Client: The target is 7,8-dihydroneopterin aldolase from Bacillales: MDKIFVEGMRFYGYHGAYRAENELGQRFNADVVLEMDTRNAASTDELEDTVNYALVYSLAQEIIEGDAVQLVETLANRLADRLLEVFPPVQGVTVKVTKPDPPIHGHYNAVAVEVSRERRRNEH

The starting binder is a nanobody: EVQLVESGGGLVQAGGSLGLSCSASGLAGAFLSMGWYRQAPGKQREFVARISLAGTTEYADTVKGRFTISRDNAKNTVYLQMNSLKPEDTAVYYCSSTDYLKQEYWGQGTLVTVSS

Where is the site?

Consultant: It is mostly helical. The target offers hydrophobic Leu47, Ala54, Leu55, Leu59, Ile63 and Val86, acidic Glu48, Glu62 and Glu85, plus Ser58 and Arg82, with Asn52 and Pro88 in loops. Numbering runs sequentially along each chain, without an antibody scheme. All structures and binding outcomes here are computed, not measured.

Client: Call the best design at each step the baseline. What does A54V+Y100R do to binding?

Consultant: The starting nanobody has no reliable pose, so its Ala54 in CDR2 and Tyr100 in CDR3 have no assignable contacts. The pair impairs predicted binding. The pose stays uncertain, leaving no structural explanation, and the start remains the baseline.

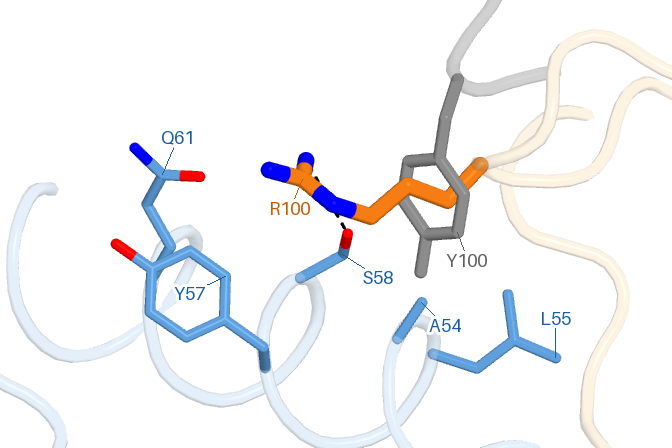
Y100R is shown near target Leu55, Tyr57 and Ser58, with the old side chain gray, the new one orange and target residues blue. These views use one predicted model apiece and draw its polar contacts as dashes; a bond that most other predictions lack is treated as absent in the text.

Client: Should I prioritize L32Y+Y100F?

Consultant: The binder's Leu32, in CDR1, has no known partners either. Deprioritize the pair, as predicted binding falls. Again the nanobody finds no settled position, and neither replacement stays.

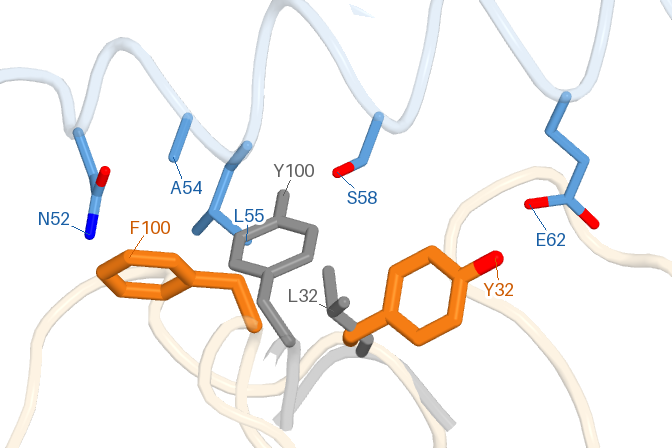
L32Y+Y100F is shown with target Asn52, Leu55, Ser58 and Glu62.

Client: If I introduce G29Q, does binding go down?

Consultant: Gly29 in CDR1 has no side chain and no defined contacts. Predicted binding goes up, making this the baseline. A pose emerges in which Gln29 hydrogen-bonds to the backbone of target Leu47 and Thr50 and rests against Asn52 and Leu55. Its amide probably gives the loop an anchor.

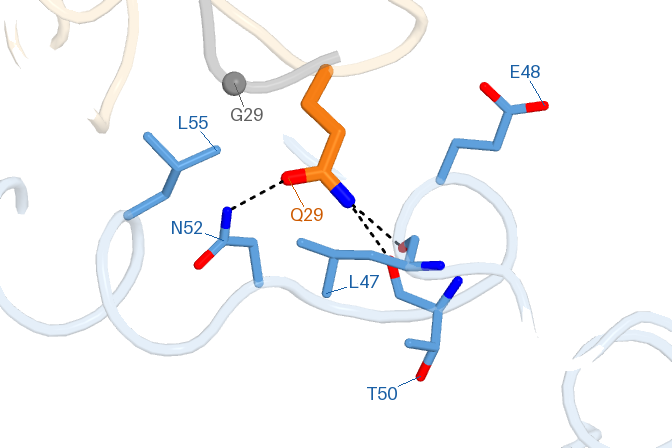
G29Q is shown with target Leu47, Thr50, Asn52 and Leu55, the old binder laid onto the new pose.

Client: Would G55S+Y100G disrupt binding?

Consultant: Gly55 in CDR2 grazes target Arg82, while the binder's Tyr100 lies against target Leu47, Asn52 and Leu55. Yes, modelled binding is severely disrupted, and the pose becomes unreliable. Losing the aromatic ring may be responsible, but the two effects cannot be separated.

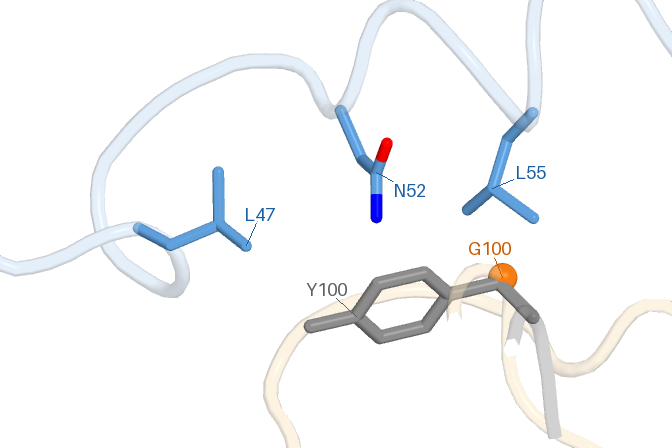
Y100G is shown with target Leu47, Asn52 and Leu55.

Client: Imagine the baseline with only T56G changed. How does its affinity compare?

Consultant: Thr56 in CDR2 hydrogen-bonds to target Glu62. Expected affinity is roughly unchanged. Glycine hardly reaches Glu62, suggesting that the bond is dispensable in this baseline. Thr56 stays.

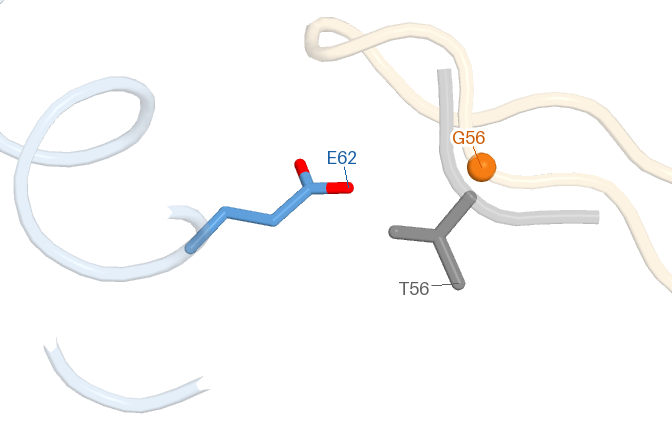
T56G is shown with target Glu62.

Client: Explain what A54L+Y100K does.

Consultant: The binder's Ala54 sits against target Glu62, with its backbone hydrogen-bonded to Glu62 and Arg82. Its Tyr100 covers target Leu47, Asn52 and Leu55. The pair greatly impairs predicted binding, and no dependable pose remains. Leucine may crowd a close backbone approach, or lysine may suit the leucine patch poorly.

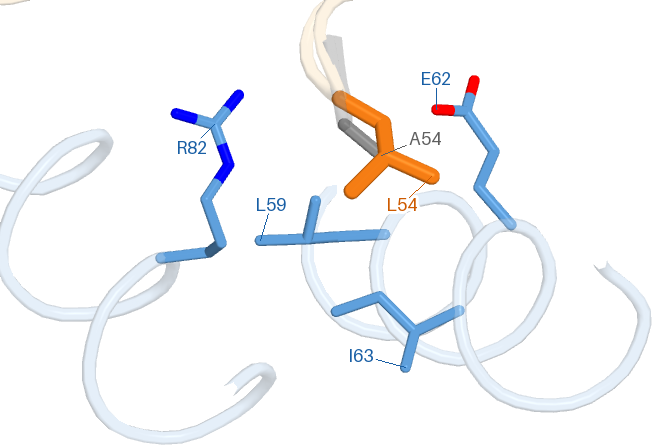
A54L is shown with target Leu59, Glu62, Ile63 and Arg82.

Client: Is S52G+Y100D worth prioritizing?

Consultant: Ser52 in CDR2 hydrogen-bonds to target Glu62, and Tyr100 has the same three partners. There is no particular reason to, since computed binding is about the same, and the baseline stands. Gly52 only brushes Glu62, while Asp100 hydrogen-bonds to target Asn52 and touches target Ala54. Elsewhere, the binder's Ala54 meets target Ile63, and its Gly55 and Thr56 backbones bond to Glu62. These gains may offset the losses, so a ring at 100 is not always required.

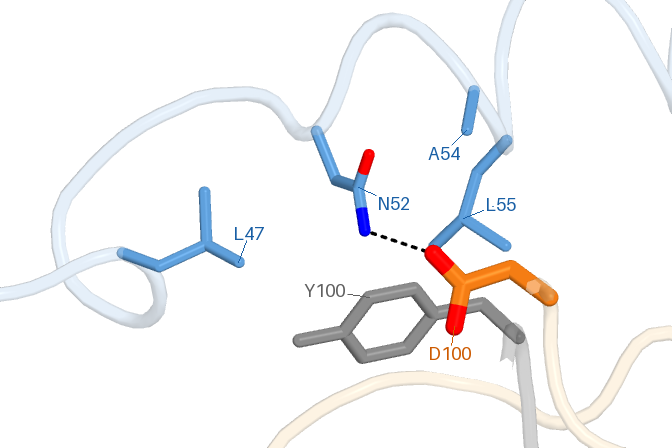
Y100D is shown with target Leu47, Asn52, Ala54 and Leu55.

Client: Does binding go down with T56H?

Consultant: This again replaces the threonine bonded to target Glu62. No, predicted binding holds steady. Histidine makes no lasting contact, which agrees with the glycine result, and it is not adopted.

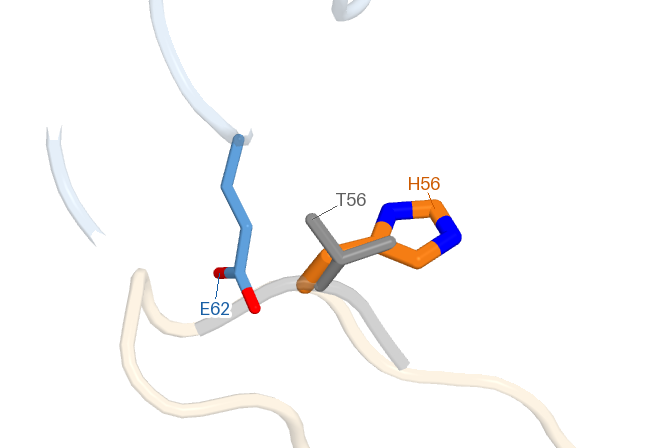
T56H is shown with target Glu62.

Client: Would T57I disrupt binding?

Consultant: Thr57 in CDR2 has no consistent contact with the target. No, modelled binding looks undisturbed. Isoleucine has none either, probably because the position lies outside the interface. Thr57 stays.

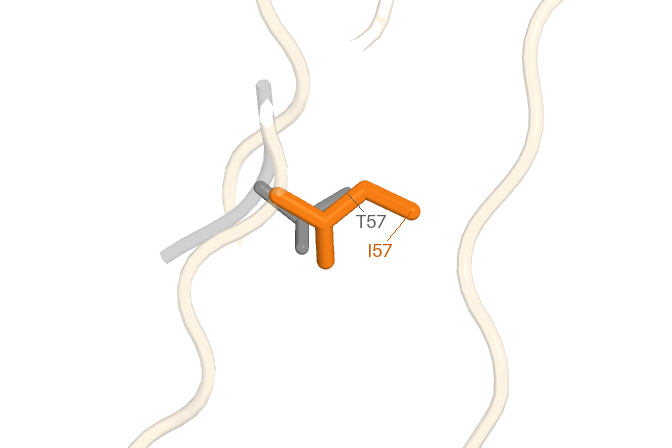
T57I is shown with no target residue close enough to draw.

Client: How does a version differing only by L32F compare?

Consultant: The binder's Leu32 leans on target Leu55. Predicted affinity is far lower than the baseline's, and the pose is no longer trustworthy. Phenylalanine is also hydrophobic, so the likely trouble is the size or shape of its ring.

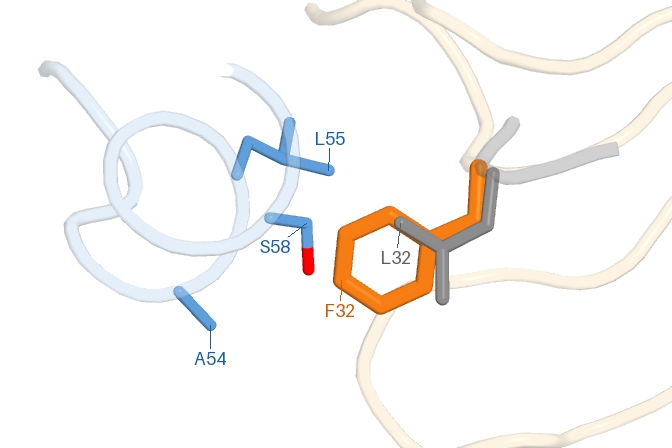
L32F is shown with target Ala54, Leu55 and Ser58.

Client: What does S52K+L53M do?

Consultant: In CDR2, Ser52 bonds to target Glu62, and Leu53 nestles against target Leu55, Leu59 and Val86. The pair enhances predicted binding and joins G29Q in the baseline. Lys52 lies against Glu62, with no salt bridge evident. Met53 keeps leucine's partners, adds target Ser58 and bonds to Glu62 through its backbone. The binder's Gly55 and Thr56 backbones also bond to Glu62, and its Ala54 reaches target Ile63.

Flexible methionine may help the loop settle around the carboxylate, but neither replacement earns the credit alone. Those last three contacts also appear with S52G+Y100D, without a net gain.

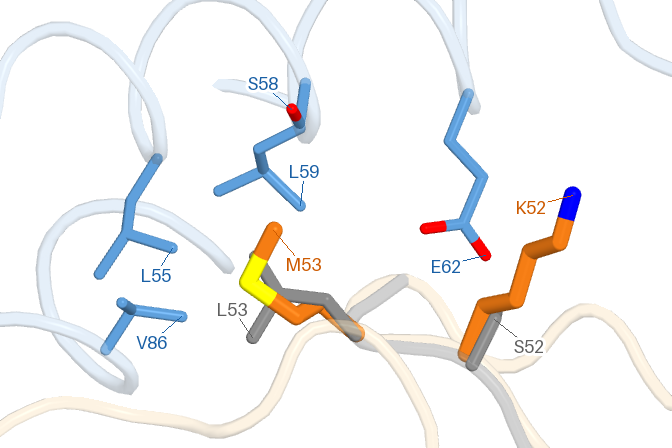
S52K+L53M is shown with target Leu55, Ser58, Leu59, Glu62 and Val86.

Client: Should I prioritize A30Y?

Consultant: Ala30 in CDR1 just skims target Leu55 and Val86. No, predicted binding falls sharply. Tyr30 bonds to the backbone of target Leu47 and Glu48 and presses against both and Asn52. However, the binder's Gln29 loses its two bonds to the target backbone, and its Ala28 leaves Glu48. The bulky ring seems to win contacts by displacing more useful ones.

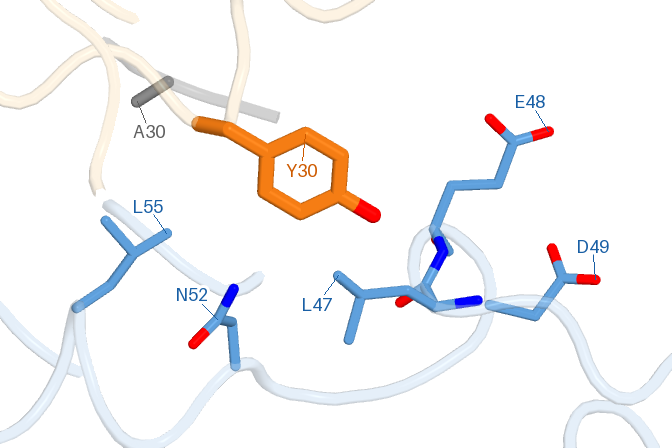
A30Y is shown with target Leu47, Glu48 and Asn52, the old binder laid onto the new pose.

Client: If I introduce Q29Y+Y100V, does binding go down?

Consultant: The binder's Gln29 now bonds to target Asn52 as well as the Leu47 and Thr50 backbone, and its Tyr100 still covers target Leu47, Asn52 and Leu55. Yes, computed binding drops. Tyr29 instead touches target Glu48 and bonds to its backbone, Val100 reaches only Leu55, and the binder's framework Asn73 loses its packing against target Glu85. Both the lost amide bonds and the smaller side chain at 100 could contribute.

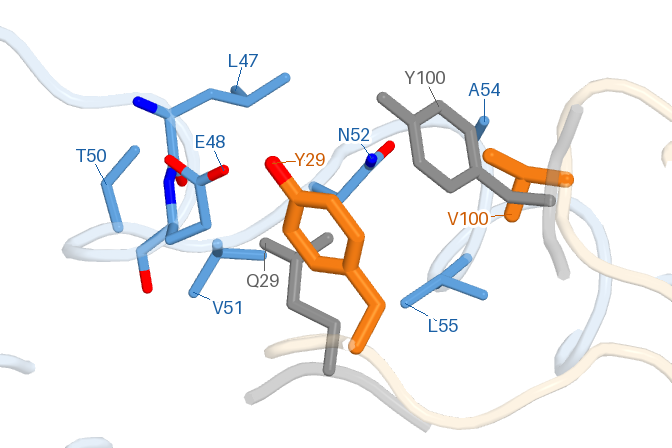
Q29Y+Y100V is shown with target Leu47, Glu48, Thr50, Asn52 and Leu55.

Client: Would L32G disrupt binding?

Consultant: In this baseline, Leu32 makes only glancing contact with target Leu55 and Ser58. Yes, predicted binding is badly disrupted. Gly32 has no stable contact, and the binder's Gln29 shifts toward target Phe87, giving up its bonds to Leu47 and Asn52 and its contact with Leu55. Taken with the phenylalanine result, this suggests that leucine is the size needed to support CDR1.

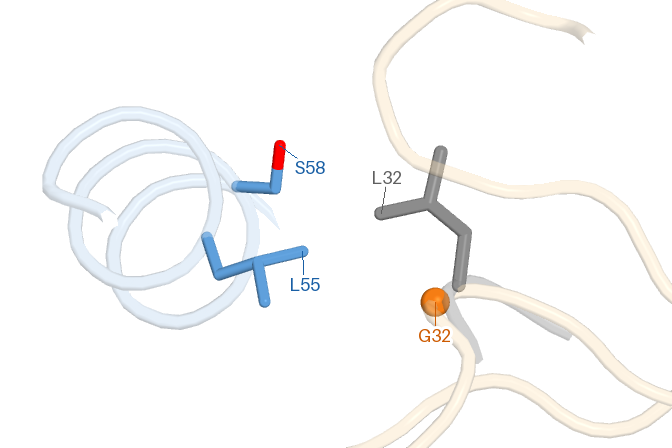
L32G is shown with target Leu55 and Ser58.

Client: Suppose the only difference is T56I. How does affinity compare?

Consultant: The binder's Thr56 now rests on target Glu62 and bonds to it through both backbone and side chain. Expected affinity is lower. Isoleucine keeps the packing but neither bond. Glycine and histidine are tolerated in the earlier baseline, so either the hydroxyl matters more in the present loop or isoleucine's branched bulk disturbs the backbone's approach.

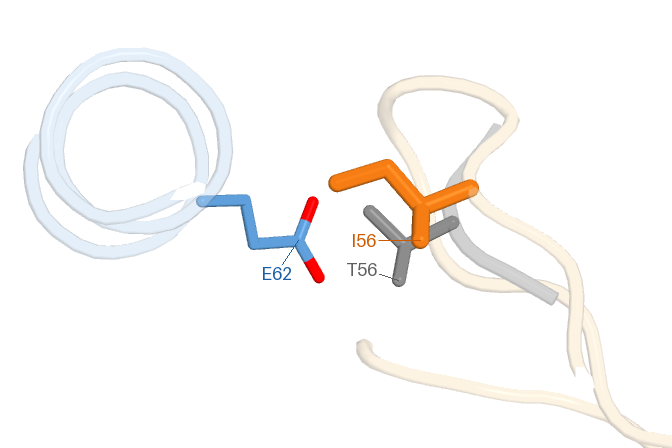
T56I is shown with target Glu62.

Client: Explain the effect of A28S+G55R.

Consultant: Ala28 in CDR1 touches target Glu48, and Gly55 in CDR2 bonds to target Glu62 through its backbone. The pair enhances modelled binding and enters the baseline. Ser28 hydrogen-bonds to Glu48 through both backbone and hydroxyl. Arg55 keeps the Glu62 bond and forms a salt bridge with target Glu85, although it sits near the like-charged target Arg82, which loses its bond to the binder's Ala54. The new glutamate contacts probably outweigh those costs, though each replacement's share is unknown.

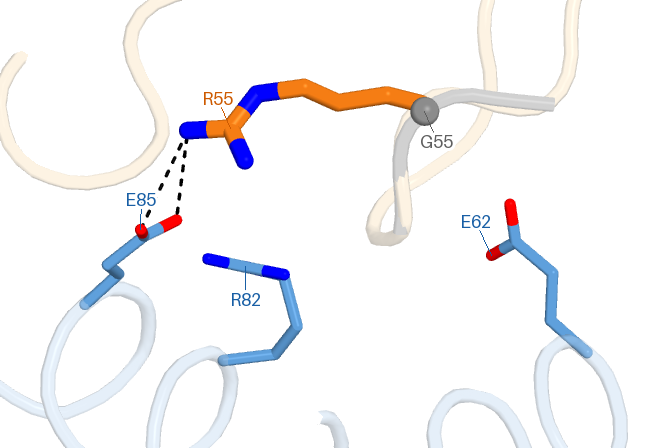
G55R is shown with target Glu62, Arg82 and Glu85.

Client: Should L27T be a priority?

Consultant: Leu27 in CDR1 scarcely meets target Glu48. Yes, predicted binding rises, and the replacement is kept. Thr27 hydrogen-bonds to Glu48, and a small hydroxyl side chain plausibly suits that carboxylate better than a hydrocarbon does. The gain comes even though the binder's Gln29 loses its bond to target Leu47 and its contact with Leu55.

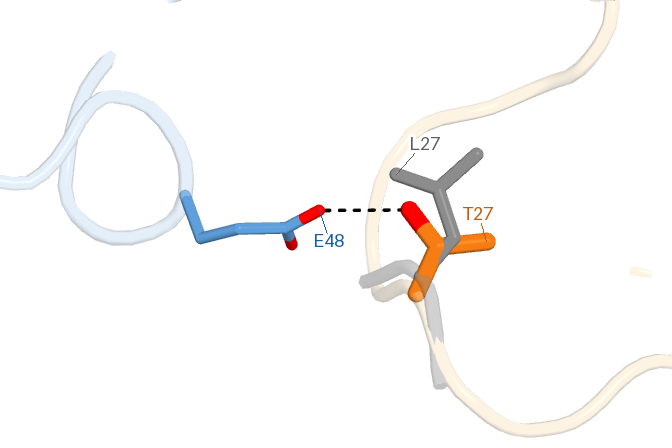
L27T is shown with target Glu48.

Client: Which design is best overall?

Consultant: It carries L27T+A28S+G29Q+S52K+L53M+G55R, has a confidently modelled interface and is predicted to bind far better than the start: EVQLVESGGGLVQAGGSLGLSCSASGTSQAFLSMGWYRQAPGKQREFVARIKMARTTEYADTVKGRFTISRDNAKNTVYLQMNSLKPEDTAVYYCSSTDYLKQEYWGQGTLVTVSS

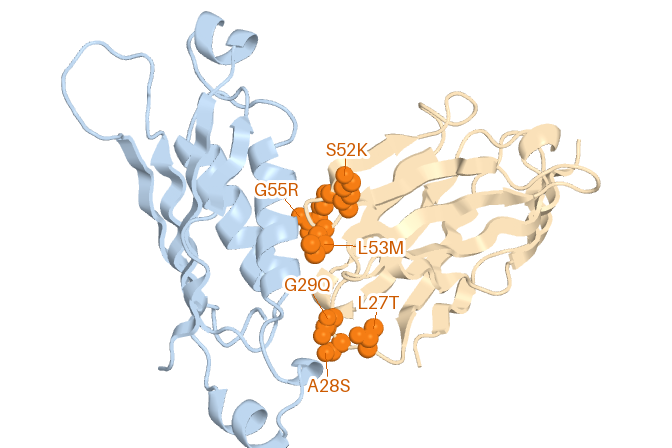
The whole final complex is shown with the target pale blue, the binder pale orange and side chains that differ from the start as orange spheres.

Client: What does this target want from a binder?

Consultant: The predictions favor hydrogen-bond donors for its glutamates, arranged around a hydrophobic contact. In CDR1, that means small hydroxyl side chains at 27 and 28 for target Glu48, and glutamine at 29 for target Asn52.

In CDR2, they favor methionine at 53 against target Leu55, Leu59 and Val86, together with lysine at 52. The backbone from 53 to 56 gathers around target Glu62, with a small alanine at 54 and a threonine hydroxyl at 56. The binder's Arg55 and framework Asn73 engage target Glu85. Support for the replacements at 28, 52, 53 and 55 comes only from pairs. In CDR3, Tyr100 rests on target Asn52, but it never changes alone, so its requirements remain uncertain.

The predictions argue against aromatic bulk at binder positions 30 and 32, glycine at 32 and isoleucine at 56, and more tentatively against tyrosine at 29 and leucine at 54. They favor keeping Leu32 despite its slight contact, probably because it holds its neighbors where they can bond.